# Swapping side chains in an antibody against a DUF4911 protein

An arginine stands on a helix of this bacterial DUF4911 domain-containing protein, with a lysine and an aspartate close by. Hydrophobic side chains and an adjoining loop complete the site facing our antibody Fv. All structures and binding effects here are computed predictions, with nothing measured at the bench.

Target: MRYEIRLEGHLGDDWADWFGGLVLVQEGEGTTRLICSVADQAALFGILKKVRDLGMPLLSLVRVHDR

Starting Fv: VH: EVQLVESGGGLVQPGGSLRLSCAASEFTLRSYLMSWVRQAPGKGLEWVSVITVLGFLYYADSVKGRFTISRDNSKNTLYLQMNSLRAEDTGVYYCARLDGGEFDYWGQGTLVTVSS VL: DIQMTQSPSSLSASVGDRVTITCQASQDILFFLNWYQQKPGKAPKLLIFDISNLQTGVPSRFSASGSGTDFTFTISSLQPEDIATYYCHQGFTAASTFGQGTRLEIK

A model of the two together, with the target as the first chain:
Amino acid sequence: MRYEIRLEGHLGDDWADWFGGLVLVQEGEGTTRLICSVADQAALFGILKKVRDLGMPLLSLVRVHDR
Amino acid sequence: EVQLVESGGGLVQPGGSLRLSCAASEFTLRSYLMSWVRQAPGKGLEWVSVITVLGFLYYADSVKGRFTISRDNSKNTLYLQMNSLRAEDTGVYYCARLDGGEFDYWGQGTLVTVSS
Amino acid sequence: DIQMTQSPSSLSASVGDRVTITCQASQDILFFLNWYQQKPGKAPKLLIFDISNLQTGVPSRFSASGSGTDFTFTISSLQPEDIATYYCHQGFTAASTFGQGTRLEIK
Repeated sequence: MRYEIRLEGHLGDDWADWFGGLVLVQEGEGTTRLICSVADQAALFGILKKVRDLGMPLLSLVRVHDR
Repeated sequence: EVQLVESGGGLVQPGGSLRLSCAASEFTLRSYLMSWVRQAPGKGLEWVSVITVLGFLYYADSVKGRFTISRDNSKNTLYLQMNSLRAEDTGVYYCARLDGGEFDYWGQGTLVTVSS
Repeated sequence: DIQMTQSPSSLSASVGDRVTITCQASQDILFFLNWYQQKPGKAPKLLIFDISNLQTGVPSRFSASGSGTDFTFTISSLQPEDIATYYCHQGFTAASTFGQGTRLEIK
């Protein structure tokens, strides 16, 4: 399952290890996008808990469909 | 085993100041949300302040502008500087660790009494 | 800040009774809802995390459910050692907050 998470603010690429090595994308509007491939919903919740612990506001969580 | 030990409580007059400390052992304090939670005598738990992994600071409205949370990562210690104390600030102050949104470890608490 | 409204404020029940406590959040908190037990003179103890998961060592008579904004905590058969105050708590935001508490007593 593939999700995109957007956070308010900039988070450097060295924080990828905090999430277990996912992809971080800096966006021009002062946001950071996390690209998440997870096996199930429990793995997604684990990522959301790590987002919360950083303290950055969560702007959106979107499931990305492969067609 | 994880331990959190609060200190610095005591008796203080209204308008006075105290600094609470919380020494953490068996884990790196910077890697977790660390929070102060207080409880007035005979009352419920009230969240006071939190410092996040990235160092963002949040405060309950009742203490904003008067209290400052901080940490010293080299000493693995959390602090709460309390200024302009009021009688309503009287209570037991707990240091607590959040992991994934829940408080998994609590200190024993330190008593703060604000009395004229 | 997210307000947590807990009901009832106090409750008297007999040993063996089923006890139910409710908690409402002022906005959707997803699955970030926890329950704590506090006995007099002690620090709070985590019982249930993420709506319904029992913490290690917590007896199976404790359970909880809910979603979004409405949550329920249940003791299936009250025991004397369950006398305590119970709190719900939202962990959705870093500024996490508690319900007012429910003081549980034996009749």

H: and L: mark the antibody's heavy and light chains, and unprefixed residues belong to the target. Numbering is sequential along each chain.

## Round 1: isoleucine in place of H:Leu54, tyrosine in place of L:Phe31, glutamate in place of L:Asp50

H:Leu54, in CDR-H2, nestles among Leu11, Trp15, Leu54 and Met56, its backbone hydrogen-bonded to Leu54's. L:Phe31 rests on Phe45 and Lys49, and L:Asp50 forms a salt bridge with that lysine.

Of the two designs, the better predicted binder is the starting one, which remains the incumbent. The variant cannot be placed reliably, and the swaps' effects cannot be separated.

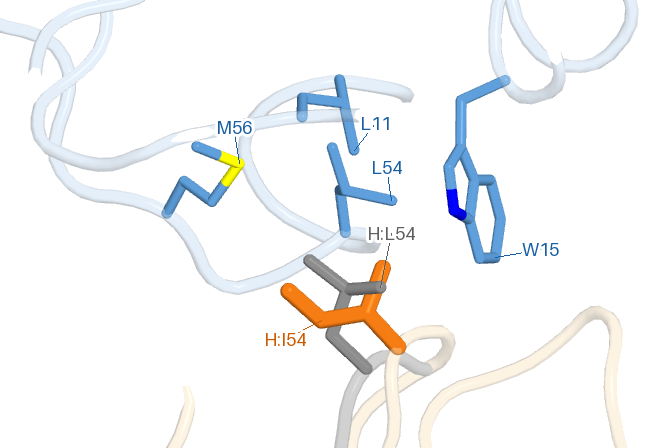
Isoleucine (orange) in place of H:Leu54 (gray), with target Leu11, Trp15, Leu54 and Met56 in blue. In every panel, a dashed line is a polar contact in that particular model; the text goes by what most predictions agree on, which may be fewer bonds.

## Round 2: aspartate in place of L:Gly91

This CDR-L3 glycine makes a backbone hydrogen bond to Arg52, the helical arginine.

The swap, we note, improves predicted affinity and is carried forward. Aspartate keeps the bond and adds a salt bridge to Arg52, the likely source of the gain. L:Thr93 loses its bond to Arg52, while H:Asp99 no longer sits close to the like-charged Asp53.

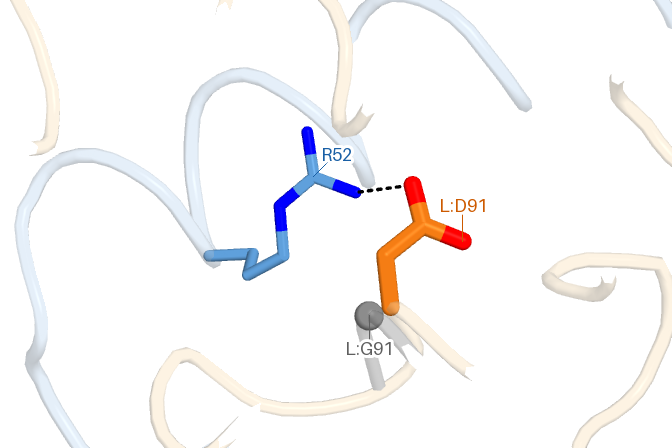
Aspartate in place of L:Gly91, beside Arg52.

## Round 3: phenylalanine in place of H:Leu33

H:Leu33, in CDR-H1, leans against Asp53.

The thing to know about this swap is that it strengthens the modelled interaction, giving a new incumbent. The ring reaches both Arg52 and Asp53, and that broader coverage probably helps. Packing also appears between H:Thr52 and Leu54, H:Leu54 and Leu11, and L:Phe32 and Leu48.

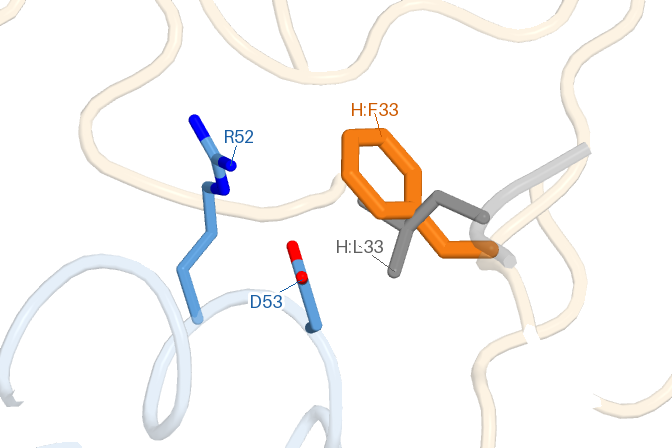
Phenylalanine in place of H:Leu33, with Arg52 and Asp53.

## Round 4: asparagine in place of H:Ser31, serine in place of H:Thr52, isoleucine in place of H:Leu54

H:Ser31 only grazes Trp18. H:Thr52 hydrogen-bonds to the Leu54 backbone and touches Leu54 and Gly55, while H:Leu54 occupies its hydrophobic patch.

Between incumbent and variant, the incumbent is predicted to bind far better. The asparagine finds no lasting contact, serine keeps only the hydrogen bond, and isoleucine loses Leu11 and the backbone bond. Although L:Phe32 picks up Arg52, a looser CDR-H2 plausibly outweighs that.

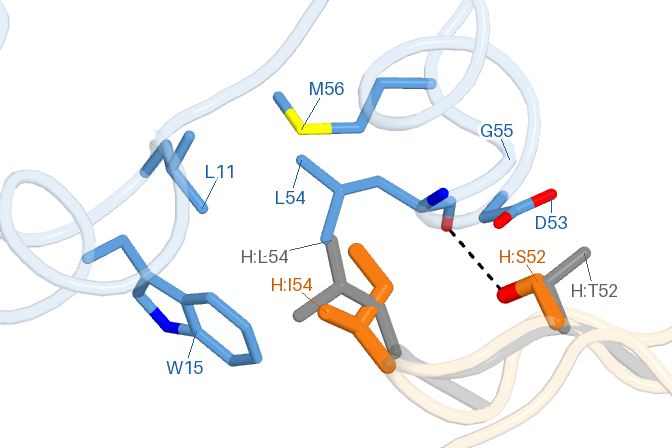
Isoleucine in place of H:Leu54 and serine in place of H:Thr52, near Leu11, Trp15 and Asp53 through Met56.

## Round 5: serine in place of H:Thr52

Threonine offers both a hydroxyl for the Leu54 backbone and packing against Leu54 and Gly55.

Note that this swap alone sharply weakens predicted affinity, so the incumbent stays. The hydrogen bond survives, but the packing goes, and H:Leu54 loses Leu11. In this background, threonine's methyl group seems to fill useful space.

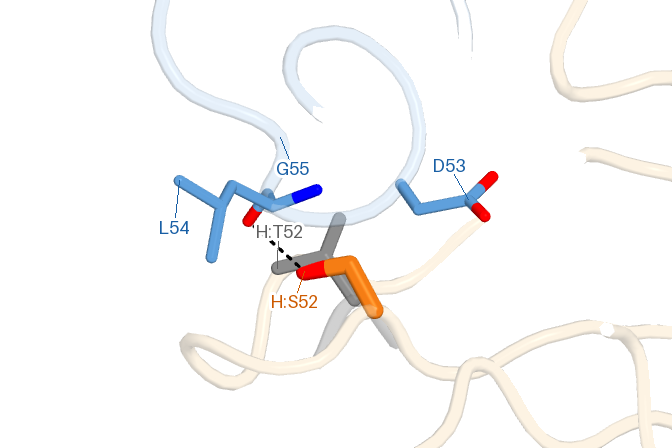
Serine in place of H:Thr52, with Asp53, Leu54 and Gly55.

## Round 6: isoleucine in place of H:Leu54

The leucine contacts Leu11, Trp15, Leu54 and Met56.

What matters is that this swap by itself greatly weakens the computed interaction and is dropped. No dependable binding arrangement emerges. Isoleucine is equally hydrophobic but branches nearer the backbone, which may crowd a loop lying so close to the target.

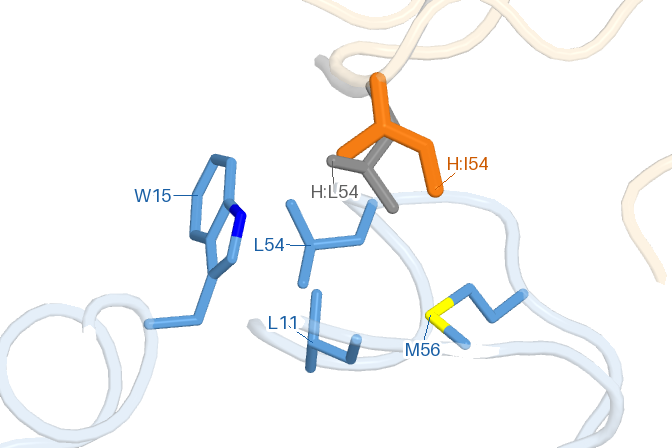
Isoleucine in place of H:Leu54, among Leu11, Trp15, Leu54 and Met56.

## Round 7: leucine in place of H:Phe33, serine in place of H:Thr52, phenylalanine in place of H:Leu98

H:Phe33 covers Arg52 and Asp53, and H:Thr52 engages Leu54 and Gly55. H:Leu98, in CDR-H3, has no consistent target contact.

Of the two designs, the better predicted binder is the variant, and all three swaps go forward. The restored leucine now reaches both Arg52 and Asp53. Serine again keeps only its hydrogen bond, H:Leu54 loses Leu11, and H:Phe98 makes no lasting contact.

These contacts do not explain the gain. H:Phe98 might reshape the paratope indirectly, but it is never tested alone. Serine's cost evidently depends on, or is offset by, its companions.

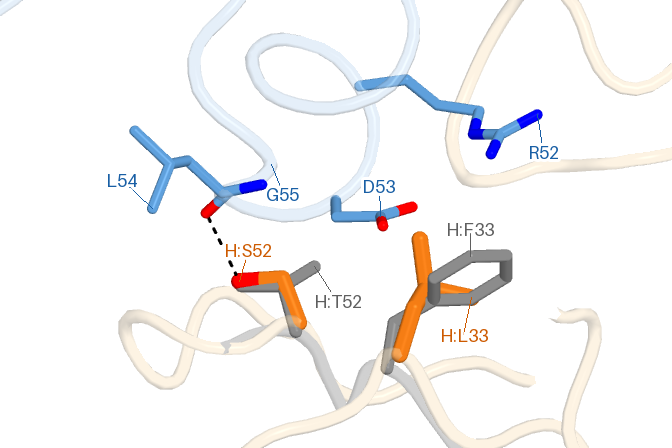
Serine in place of H:Thr52 and leucine in place of H:Phe33, along Arg52 through Gly55.

## Round 8: asparagine in place of H:Ser52

The serine hydrogen-bonds to the Leu54 backbone.

This swap, we note, severely weakens predicted affinity, and serine stays. The model settles on no clear placement. Perhaps an amide is too bulky where serine and threonine both fit a hydroxyl.

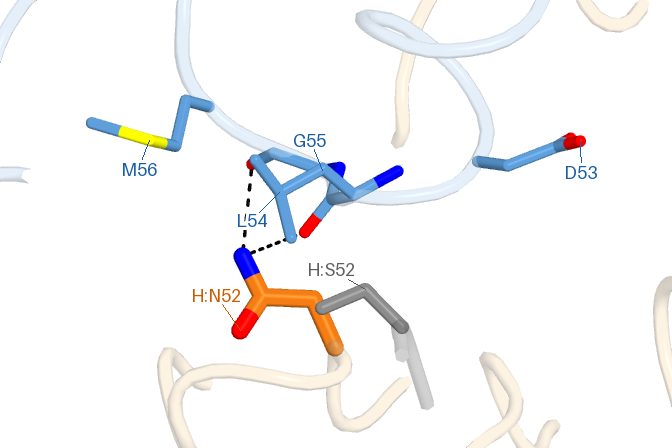
Asparagine in place of H:Ser52, beside Asp53 through Met56.

## Round 9: glutamine in place of H:Gly100, tryptophan in place of L:Phe32, serine in place of L:Asp50

All three meet Lys49: H:Gly100 through a backbone hydrogen bond, L:Asp50 through its salt bridge, and L:Phe32 through packing that extends to Leu48.

The thing to know is that this set greatly weakens the modelled interaction and is discarded. The binding geometry becomes uncertain. Removing the lysine's countercharge while adding bulk around it is a plausible cause.

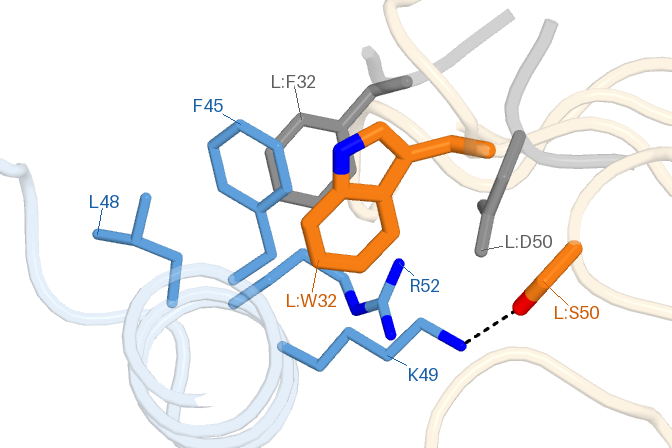
Tryptophan in place of L:Phe32 and serine in place of L:Asp50, with Phe45, Leu48, Lys49 and Arg52.

## Round 10: tyrosines in place of H:Leu54 and H:Phe56, tryptophan in place of H:Tyr58

H:Leu54 now touches Trp15, Leu54 and Met56. H:Phe56 lies over Gly55 and Met56, and H:Tyr58 hydrogen-bonds to the Gly55 backbone.

Of the pair, the incumbent is by far the better predicted binder. Yet H:Tyr54 adds Leu11 and a bond to the His10 backbone, and both other rings reach Pro57. Elsewhere, H:Val53 loses Leu54, L:Asp91 its backbone bond to Arg52, and L:Phe92 its contact with Leu58. The larger rings may gain locally by unseating the rest.

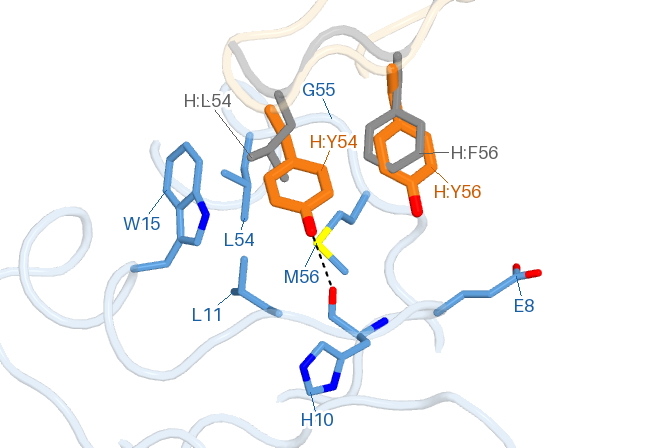
Tyrosines in place of H:Leu54 and H:Phe56, near His10, Leu11, Trp15, Gly55 and Met56.

## Round 11: methionine in place of H:Val53

The valine sits against Trp15, Trp18, Asp53 and Leu54, pairing backbones with Asp53.

Note that predicted affinity falls steeply, so valine stays. Methionine keeps those contacts except Trp15. H:Phe98 gains Arg52, but H:Gly100 releases Lys49 and L:Phe92 leaves Leu58. A compact side chain probably fits the tryptophans better than a long, flexible one.

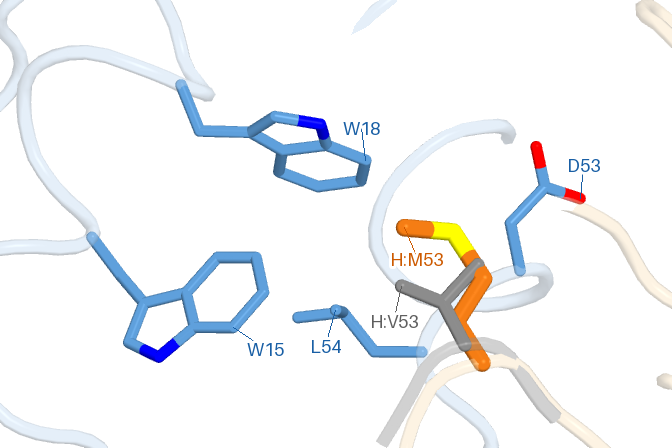
Methionine in place of H:Val53, with Trp15, Trp18, Asp53 and Leu54.

## Round 12: phenylalanine in place of H:Leu54

The leucine lies against Trp15, Leu54 and Met56.

The point here is that the computed interaction weakens greatly, and the incumbent holds. The ring trades Met56 for Leu11 and regains the backbone bond, while L:Asp91 adds packing against Arg52. Contacts alone hardly explain the drop, though the isoleucine and tyrosine variants also suggest a preference for leucine's shape.

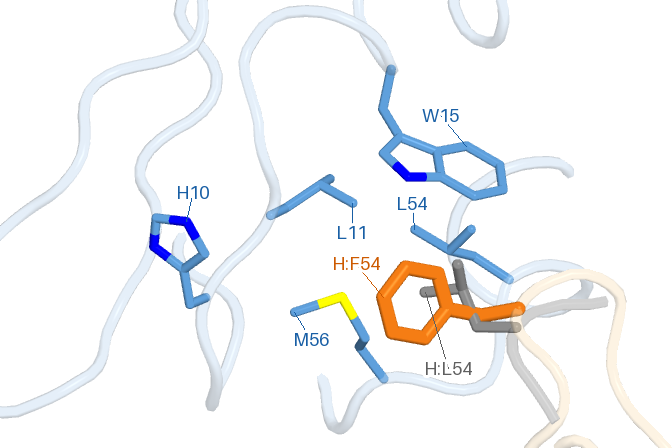
Phenylalanine in place of H:Leu54, among His10, Leu11, Trp15, Leu54 and Met56.

## Round 13: histidine in place of H:Ser52, phenylalanine in place of H:Tyr58, asparagine in place of L:Asp91

H:Ser52 and H:Tyr58 bond to the backbone at Leu54 and Gly55 respectively, and L:Asp91 pairs with Arg52.

Between the two designs, the incumbent is expected to bind far better. The variant has no trustworthy placement. It gives up both hydroxyls and the negative charge, any of which could matter.

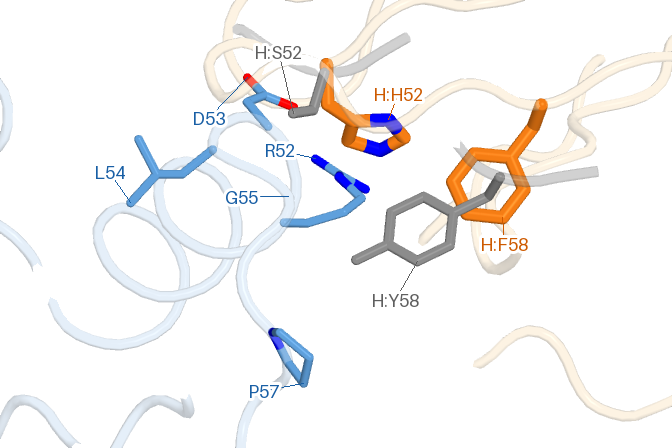
Histidine in place of H:Ser52 and phenylalanine in place of H:Tyr58, with Arg52 through Gly55 and Pro57.

## Round 14: threonine in place of H:Ser52, proline in place of L:Phe31, leucine in place of L:Phe92

H:Ser52 bonds to Leu54, L:Phe31 covers Phe45 and Lys49, and L:Phe92 rests on Leu58.

This combination, we note, weakens predicted affinity and is set aside. Threonine restores its packing, and H:Leu54 recovers its backbone bond. However, proline misses Lys49, L:Phe32 loses Leu48, and L:Leu92 merely brushes Arg52. The light-chain losses seem to outweigh the heavy-chain gains.

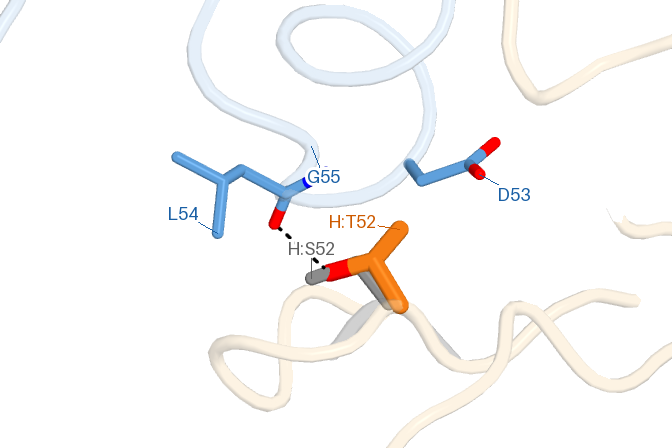
Threonine in place of H:Ser52, with Asp53, Leu54 and Gly55.

## Round 15: valine in place of L:Phe92

This CDR-L3 ring contacts Leu58 in the target's loop.

The thing to know is that valine greatly weakens the modelled interaction, so phenylalanine remains. Valine only skims Arg52 and, like leucine, apparently lacks the reach for Leu58.

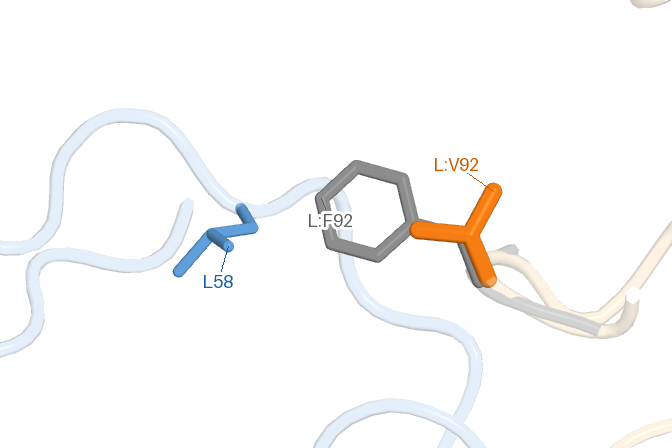
Valine in place of L:Phe92, with Leu58.

## The resulting design

The best design comes from round 7 and is predicted to bind far better than the start, with a confidently modelled interface. It carries serine in place of H:Thr52, phenylalanine in place of H:Leu98 and aspartate in place of L:Gly91.

Final Fv: VH: EVQLVESGGGLVQPGGSLRLSCAASEFTLRSYLMSWVRQAPGKGLEWVSVISVLGFLYYADSVKGRFTISRDNSKNTLYLQMNSLRAEDTGVYYCARFDGGEFDYWGQGTLVTVSS VL: DIQMTQSPSSLSASVGDRVTITCQASQDILFFLNWYQQKPGKAPKLLIFDISNLQTGVPSRFSASGSGTDFTFTISSLQPEDIATYYCHQDFTAASTFGQGTRLEIK

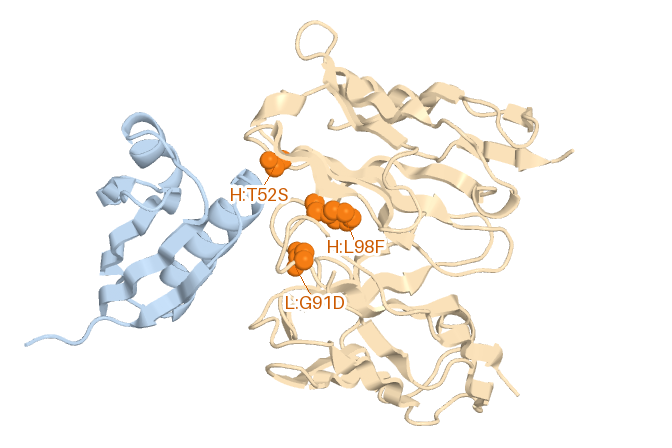
The final complex, with the target pale blue, the antibody pale orange and side chains changed from the start as orange spheres.

## What this target wants

Along the helix, the predictions favor complementary charges: L:Asp91 for Arg52 and, less directly tested, L:Asp50 for Lys49. Phenylalanines surround them, with L:Phe31 and L:Phe32 covering Phe45, Leu48 and Lys49, and L:Phe92 reaching Leu58.

At the hydrophobic patch, they favor the aliphatic shapes of H:Val53 and H:Leu54, with H:Phe56 over the loop. Hydroxyls at H:Ser52 and H:Tyr58 meet the target's backbone, and the choice between serine and threonine should be judged with the surrounding swaps.

The predictions argue against enlarging CDR-H2 side chains, moving the branch of H:Leu54, shortening L:Phe92 and, more tentatively, removing either acidic partner. Extra local contacts are a poor guide when others loosen across the interface.